# Fitting a minibinder to a strand edge of p-cumate dioxygenase

An exposed strand edge asks a partner for backbone hydrogen bonds, while the side chains around it may ask for quite different chemistry. At this site on bacterial p-cumate dioxygenase, a largely hydrophobic strand lay among an acidic loop, a basic loop and an arginine-bearing helix. A 71-residue minibinder had to cover the nonpolar surface while leaving those charges paired or solvated. All structures and outcomes described here were computed from models of the interface, not measured.

Target sequence: MNTHSKGGGQVERADIEDFLYLEADLLDNWLLDDWLKLFTEDAVYEIPATDNPDGRPEETLYIVADNREVLEGRVKRLQSVDAFVESPRSNTRRMISNVRVVGCDDDCVEIVANFMVVRMRKGTIDTYIGRYEHVLEVGERGNFLFRRRRAVLDHDALRPHGKISIIL

Starting binder: EEKIEYSKEFPGFEYVKVIFTPVSKGKIYYVDVYLFDKNGNSYELDFTSYLDTEKMKEQTFQYVYNNVVKR

Computed backbone of the complex, before any changes:
Amino acid sequence: MNTHSKGGGQVERADIEDFLYLEADLLDNWLLDDWLKLFTEDAVYEIPATDNPDGRPEETLYIVADNREVLEGRVKRLQSVDAFVESPRSNTRRMISNVRVVGCDDDCVEIVANFMVVRMRKGTIDTYIGRYEHVLEVGERGNFLFRRRRAVLDHDALRPHGKISIIL
Amino acid sequence: EEKIEYSKEFPGFEYVKVIFTPVSKGKIYYVDVYLFDKNGNSYELDFTSYLDTEKMKEQTFQYVYNNVVKR
């Protein structure tokens, strides 16, 4: 078990894994209001464009580049009957693996992980594969919140009509 | 909030329409891309951008060209 110190405490990889598994469960059950509670007030949710996975949101186009306010709007739209692509909702299954801590400071832990998200809808299956590059804020009780939730797709291109309609 | 709309003819498509919708007091834009092909099909791409409108326009059309038309 890998441990990383933060301000006199320890952050264990197993605790990070449990947090990511909780998040995956919330998302797979479409409990999006509960999912939003996992974010800090200054959080961002990011997915870079597939042709520029290392780009910065201030300089390049992003599939998703939400601050907290925009993320809240995204959740509201996903819960609306007006969200045609996800009404009715897709069945999703998230698999997360290979979790590593790659940085640690006084109040945050930087982590990477592999993900696979399978989306099933109307007889089709879409598979999204990539890596997470998250910054987690560590609370006083050892709980975690996303300060940055970043998903980087391994795909070199999306299909011409390939819209990402779910949270990755 | 005022949407900004551009349209452009692209090889392989009758037209491509792009709508920029400002959010978060204009700090961020939703970018909706609609592609209409010659067979009557339509397709959609979505982005979010912090870029200014001219850079958004340039990069959006470049993305469509490189990843939709040229592929």
């Amino acid at each position: 078990m890998n441990t990383h110190s933060k301000g006199g405490g320890q952050v264990e990889r197993a605790d990070i894994e449990d947090f990511l598994y909780l998040e995956a469960d919330l998302l797979d059950n479409w409990l999006l209001d509960d999912w939003l509670k996992l974010f800090t007030e200054d959080a961002v949710y990011e997915i870079p464009a597939t042709d520029n996975p290392d780009g910065r949101p201030e300089e390049t186009l992003y599939i998703v580049a939400d601050n907290r306010e925009v993320l809240e709007g995204r959740v509201k739209r996903l819960q609306s009957v007006d969200a045609f692509v996800e009404s009715p909702r897709s069945n999703t299954r998230r698999m997360i693996s290979n979790v590593r801590v790659v940085g640690c400071d006084d109040d945050c832990v930087e982590i990477v992980a592999n993900f696979m998200v399978v989306r099933m809808r109307k007889g089709t299956i879409d598979t999204y594969i990539g890596r997470y590059e998250h910054v987690l804020e560590v609370g006083e009780r050892g709980n975690f919140l996303f300060r940055r939730r970043r998903a980087v797709l391994d795909h070199d291109a999306l299909r011409p009509h390939g819209k990402i309609s779910i949270i990755l | 909030e005022e949407k900004i709309e551009y349209s452009k003819e692209f090889p392989g498509f009758e037209y491509v329409k792009v709508i920029f919708t400002p959010v978060s007091k204009g700090k961020i834009y939703y970018v909706d891309v609609y592609l209409f092909d010659k067979n009557g099909n339509s397709y959609e791409l979505d982005f979010t951008s912090y870029l200014d409108t001219e850079k958004m326009k340039e990069q959006t059309f470049q993305y469509v060209y490189n990843n939709v038309v040229k592929r």

In the starting model, the binder's fourth strand paired through T48 with the backbone of target Y62 and I63. The following binder loop met the target's acidic loop around P57 to L61, and the binder's helix ran toward the target's basic loop, A157 to K163.

## The binder's helix and framework

The first step combined T21I and Q62K, and predicted binding went up, making this the working design. Neither position, in the second strand and the helix respectively, held a steady target contact before or after. Elsewhere, binder T48 traded packing for hydrogen bonds to the backbone of target A65, and binder I28 reached target D66. The benefit was presumably indirect and could not be assigned to either change.

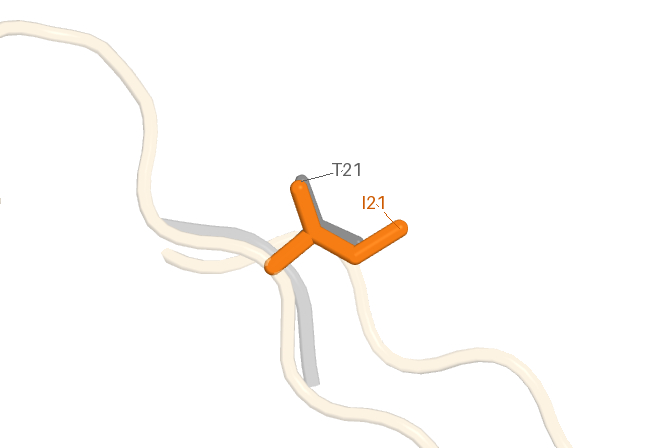
T21I is shown with the old side chain gray and the new one orange; target residues, blue in close-ups, are too distant to appear here. These views use one predicted model apiece and draw its polar contacts as dashes; only those that persist from model to model count as bonds in the text.

Next came M56L, which was predicted to bind better than the working design and was kept. Methionine at this helix position had no steady partner, whereas leucine grazed target L61. So light a contact explained little, although the less flexible leucine may have helped settle the helix.

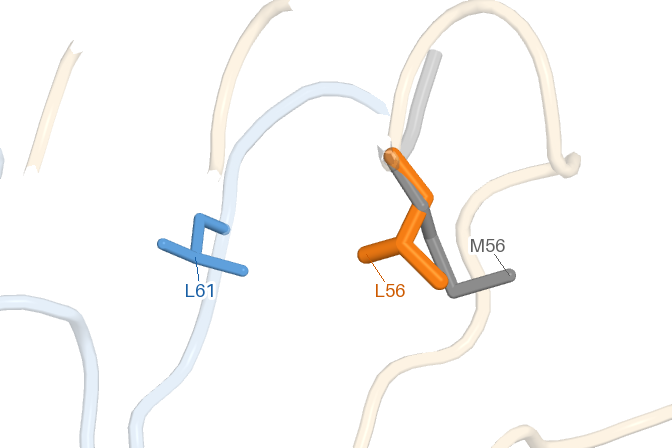
M56L is shown beside target L61.

## The pairing strand and its flanks

The calculation placed E44K level with the working design, which stayed as it was. The fourth-strand glutamate had formed a salt bridge with target K163, which the lysine only brushed. Since reversing the charge was tolerated, that bridge probably contributed little.

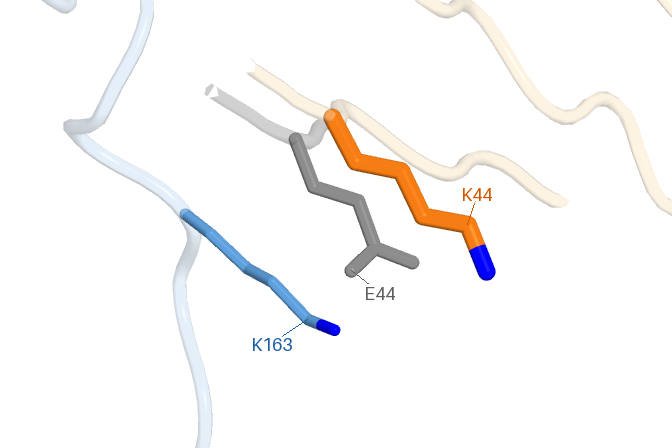
E44K is shown beside target K163.

Compared with the working design, a binder carrying F47L, L51T and T60V lost predicted affinity and was dropped. Binder F47 had covered target L61 and I63, but leucine reached only I63. Binder L51 had lain across target E59, T60 and L61, whereas threonine hydrogen-bonded to the backbone of target E58. The new helix valine did meet target L61, but apparently could not replace the lost hydrophobic cover.

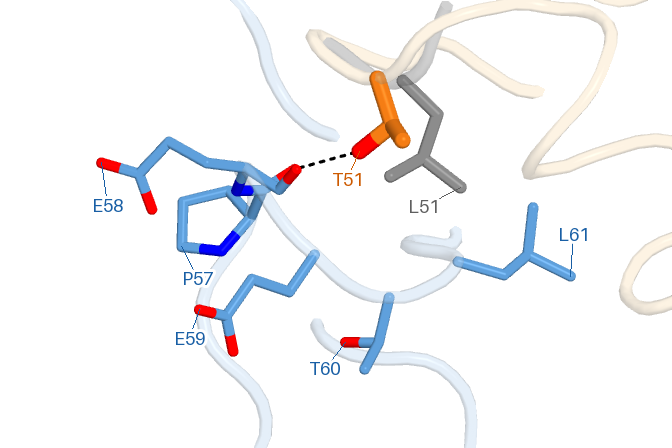
L51T is shown with target P57 through L61.

With Y43I, L45D and T48K, predicted binding fell sharply, and the changes were discarded. Binder Y43 had rested on target P160 and H161, binder L45 had skimmed the same loop, and binder T48 had hydrogen-bonded to target I63, A65 and D66. The variant could not be placed reliably, so its contacts were unknown. Introducing charges along the pairing strand may have disrupted the fit.

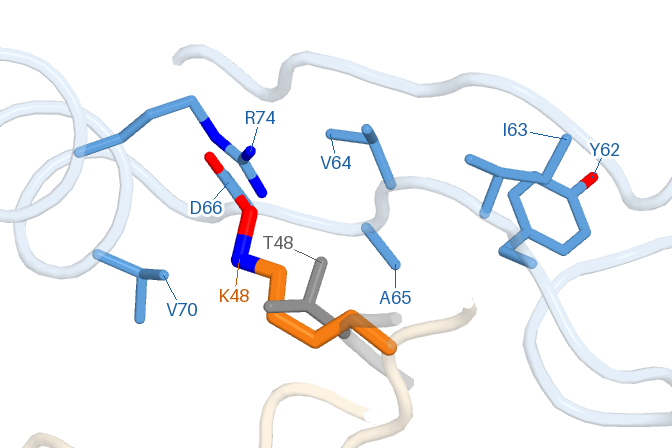
T48K is shown with target Y62 through D66, V70 and R74.

The pair Y50L and V68I came out ahead of the working design in predicted binding and replaced it. In the binder's loop, leucine kept the tyrosine's contact with target P57 and gave up target A65. In the helix, valine had rested on target P160, while isoleucine lightly touched target H161. A slimmer residue may have suited position 50, but the two effects were not separated.

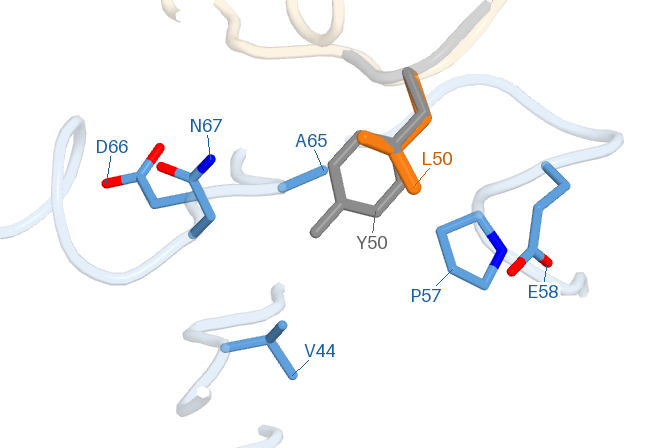
Y50L is shown with target V44, P57, E58 and A65 through N67.

## The target's acidic loop and helix

Modelling put Y30L, E44D and L51A far below the working design, so they were set aside. Binder Y30, on the third strand, had lain against target V70 and R77 and hydrogen-bonded to the arginine; leucine held neither. Alanine at 51 kept target E59 but lost target T60 and L61. The new aspartate formed a salt bridge with target K163, leaving the two losses of packing as the likelier causes.

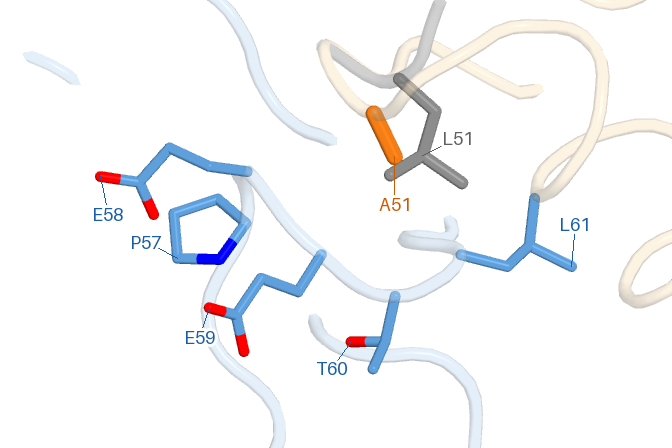
L51A is shown with target P57 through L61.

A binder with D46E, L50K and T60V showed about the same predicted affinity as the working design and was not adopted. Glutamate preserved the salt bridge to target K163, lysine stayed on target P57 while pairing with target E58, and valine pressed against target L61. Meanwhile binder Y30 let go of the target's helix, so gains and losses may have cancelled.

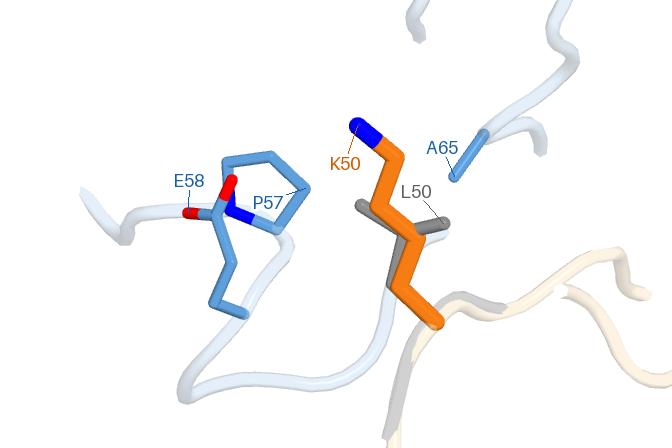
L50K is shown with target P57, E58 and A65.

For V23F, I28L and N67D, predicted binding was down, and the working design stood. Phenylalanine on the second strand merely grazed target V70, as valine had. Leucine on the third kept target D66 and V70 but lost target N67, and binder Y30 also lost packing. The helix aspartate settled against target A157 in place of several glancing contacts. A poorer fit along the target's helix was one plausible cause.

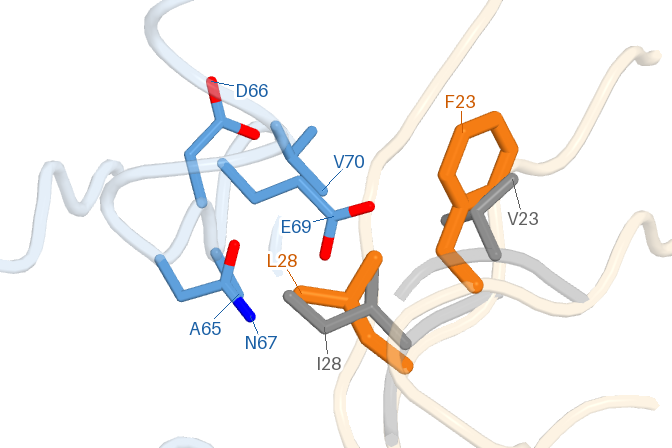
I28L and V23F are shown with target A65, D66, N67, E69 and V70.

The combination of L50Y, L56M and T60V was predicted to bind far worse than the working design and was rejected. Tyrosine regained target A65, methionine lost its light touch on target L61, and valine moved against that residue. Binder T48 lost its backbone pairing with target A65, and binder L51 slipped off target L61. The restored ring may have competed with strand pairing, though it was not tested alone.

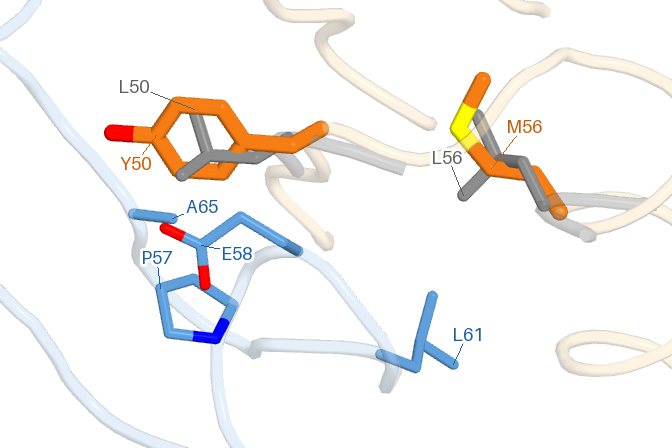
L50Y and L56M are shown with target P57, E58, L61 and A65.

## Charges around the rim

The prediction ranked L50K with R71Q level with the working design, and neither was taken forward from this step. Lysine lay on target P57 as leucine had, presumably using its methylene chain. Glutamine at the binder's terminus removed a positive charge near target R159, with no evident net benefit.

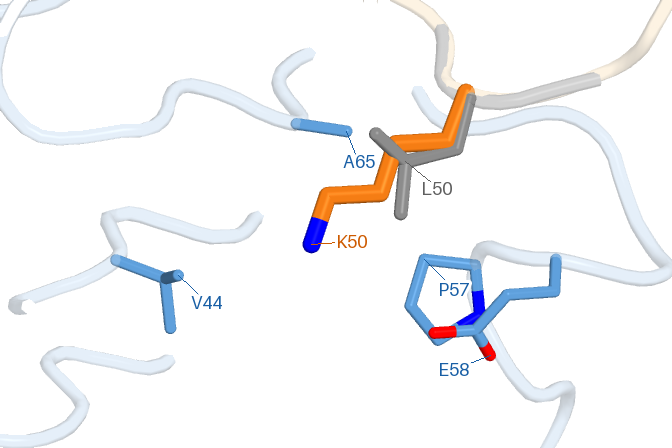
L50K is shown with target V44, P57, E58 and A65.

Relative to the working design, the binder carrying L35A, L50K and D52K gained predicted affinity, and all three changes were kept. Position 50 still rested on target P57, while positions 35, in the third strand, and 52, in the loop, had no steady target contact in either form. Farther away, binder Y63 gained a hydrogen bond to the backbone of target G162, and binder N66 a backbone hydrogen bond with target R159. Extra positive charge may have complemented the acidic loop, or the smaller residue 35 may have let the helix shift.

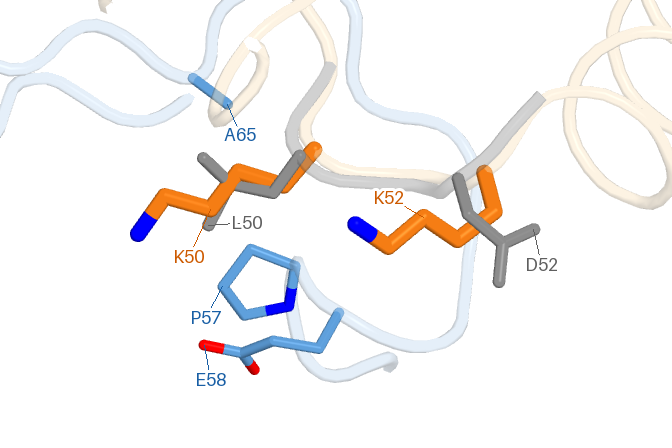
L50K and D52K are shown with target P57, E58 and A65.

With E44F, K50S and T60I, predicted binding went down, and the set was dropped. Binder E44 had touched target F84 and made a backbone hydrogen bond with target K163; phenylalanine only brushed that lysine. Serine exchanged packing on target P57 for a hydrogen bond to its backbone. Isoleucine leaned on target L61, while neighbouring binder Q59 lost its bonds to the backbone of target E59 and L61, possibly the more costly loss.

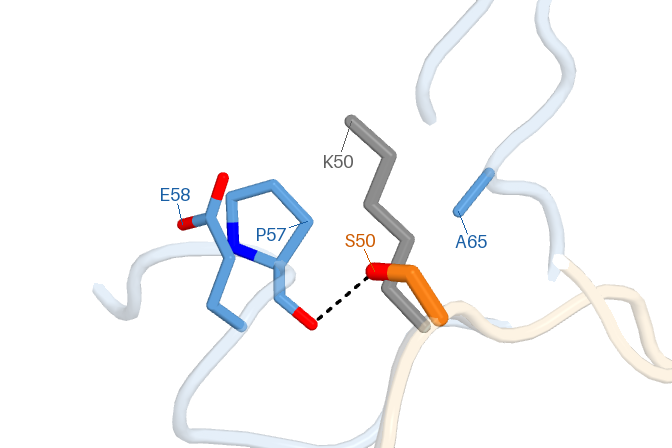
K50S is shown with target P57, E58 and A65.

## The central strand and adjoining loop

F47W alone was computed to bind worse than the working design, so phenylalanine stayed. Tryptophan retained target L61 and I63 and added target A49 and Y62, but binder Y63 lost target G162 and binder N67 lost target A157. The larger ring seemed to win its contacts at the expense of the binder's helix.

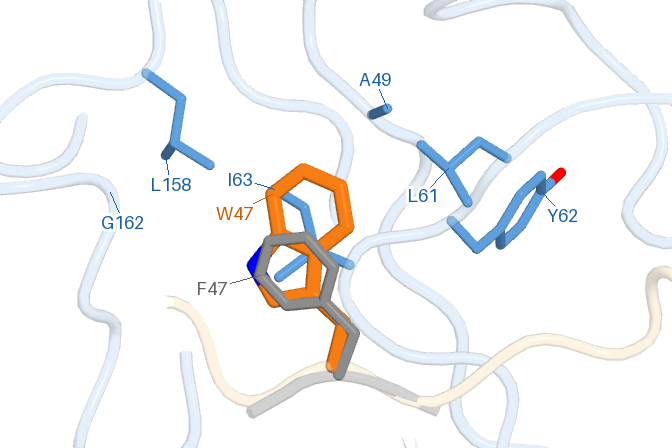
F47W is shown with target A49, L61, Y62, I63, L158 and G162.

The calculation put D46M with L51M far below the working design, and both were discarded. Binder D46 had only skimmed target I63, whereas binder L51 had spanned target E59 to L61. No dependable arrangement of the complex emerged. Replacing the branched leucine looked the more suspicious change, but its role was not isolated.

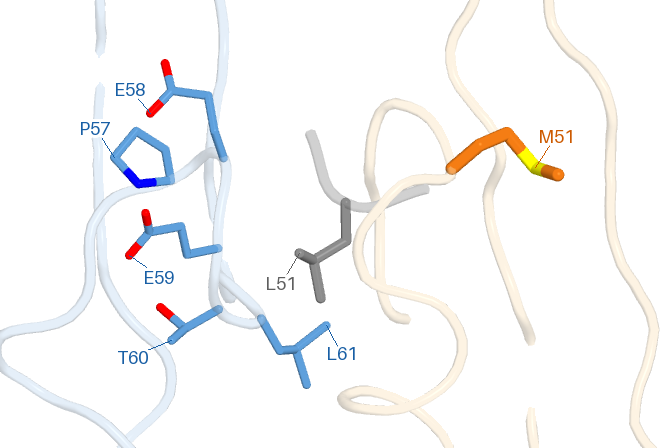
L51M, laid onto the earlier design's pose, is shown with target P57 through L61.

Against the working design, F47Y, T48I and Q59L brought a large loss of predicted affinity and were rejected. Tyrosine kept the phenylalanine's partners and added target Y62. Isoleucine paired its backbone with target Y62 instead of I63 and A65 and, having no hydroxyl, lost the bonds to target D66 and R74. Leucine lay on target T60 and L61 without the glutamine's hydrogen bonds. Nonpolar contact was apparently a poor substitute for this polar network.

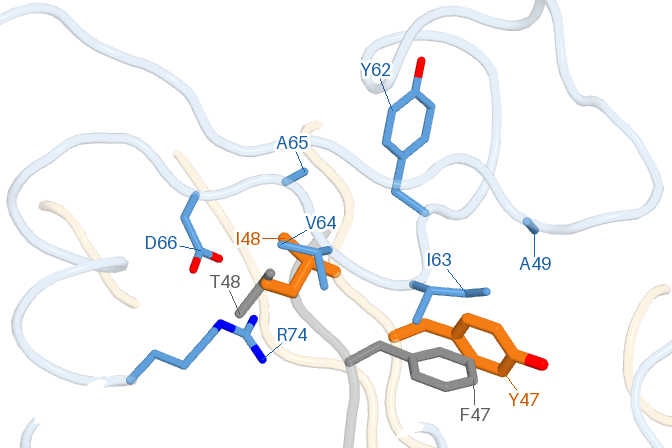
T48I and F47Y are shown with target A49, Y62 through D66, and R74.

For K50Y with K70W, predicted binding dropped steeply, and both lysines stayed. Binder K50 had rested on target P57, and binder K70 had sat near the like charge of target R159. The model found no trustworthy placement, leaving the cause open, though the result agreed with earlier hints against tyrosine at 50.

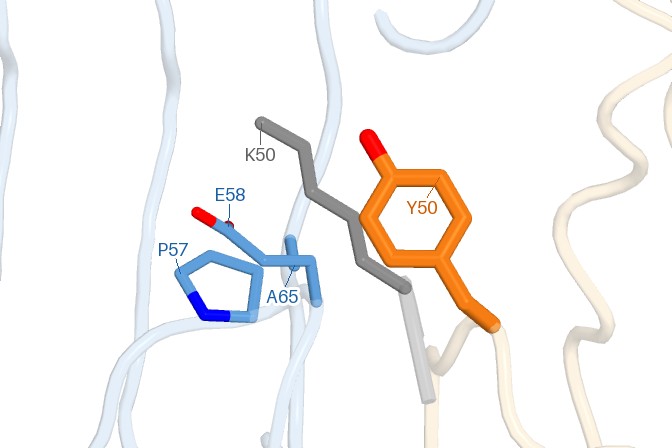
K50Y is shown with target P57, E58 and A65.

S49L was predicted to bind far worse than the working design and was not kept. The fourth-strand serine had fitted lightly against target T60, L61, Y62 and A65. Leucine pressed on target L61, while binder L51 lost target T60 and L61 and binder Q59 lost its packing on target T60. The extra bulk probably wedged these neighbours away.

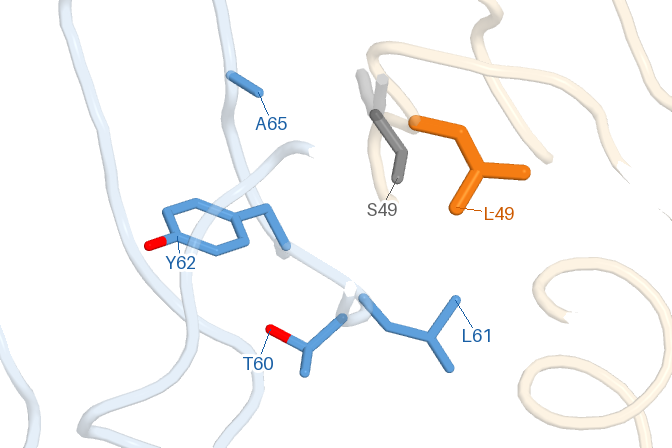
S49L is shown with target T60, L61, Y62 and A65.

## The interface as a whole

The best design came from the twelfth step and differed from the start by T21I, L35A, Y50K, D52K, M56L, Q62K and V68I. It was predicted to bind far better than the starting binder, with a confidently modelled interface.

Final binder: EEKIEYSKEFPGFEYVKVIFIPVSKGKIYYVDVYAFDKNGNSYELDFTSKLKTEKLKEQTFKYVYNNIVKR

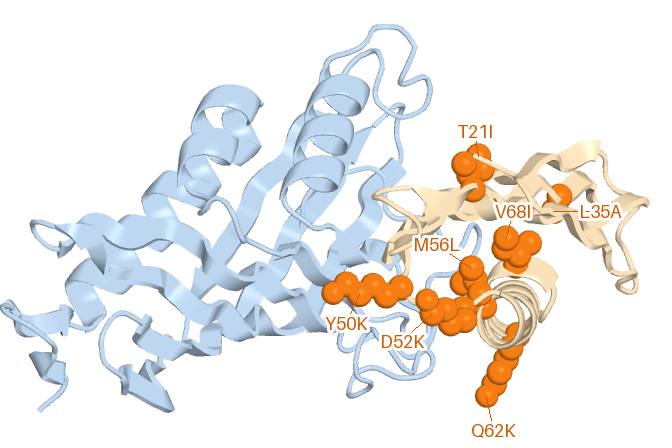
The final complex is shown with the target pale blue, the binder pale orange and side chains that differ from the start as orange spheres.

The predictions favored a binder strand paired with target I63 and A65, with threonine at 48 also bonding to target D66 and R74. The clearest side-chain preferences came from single changes: phenylalanine over tryptophan at binder 47, a small serine over leucine at 49, and leucine over methionine at 56. Grouped changes suggested, less firmly, leucine at 51 across the acidic loop, glutamine at 59 to bond to that loop's backbone, and leucine or lysine at 50 against target P57. On the flanks of the final model, binder I28 and Y30 covered the start of the target's helix, while binder Y43, L45 and Y63 met the basic loop.

The predictions disfavored extra bulk at binder 47 and 49, and combinations that put tyrosine at 50, replaced L51 or removed the polar groups at 48 and 59. Salt bridges to target K163 appeared to count for little, and added packing tended not to pay when it displaced contacts already in place.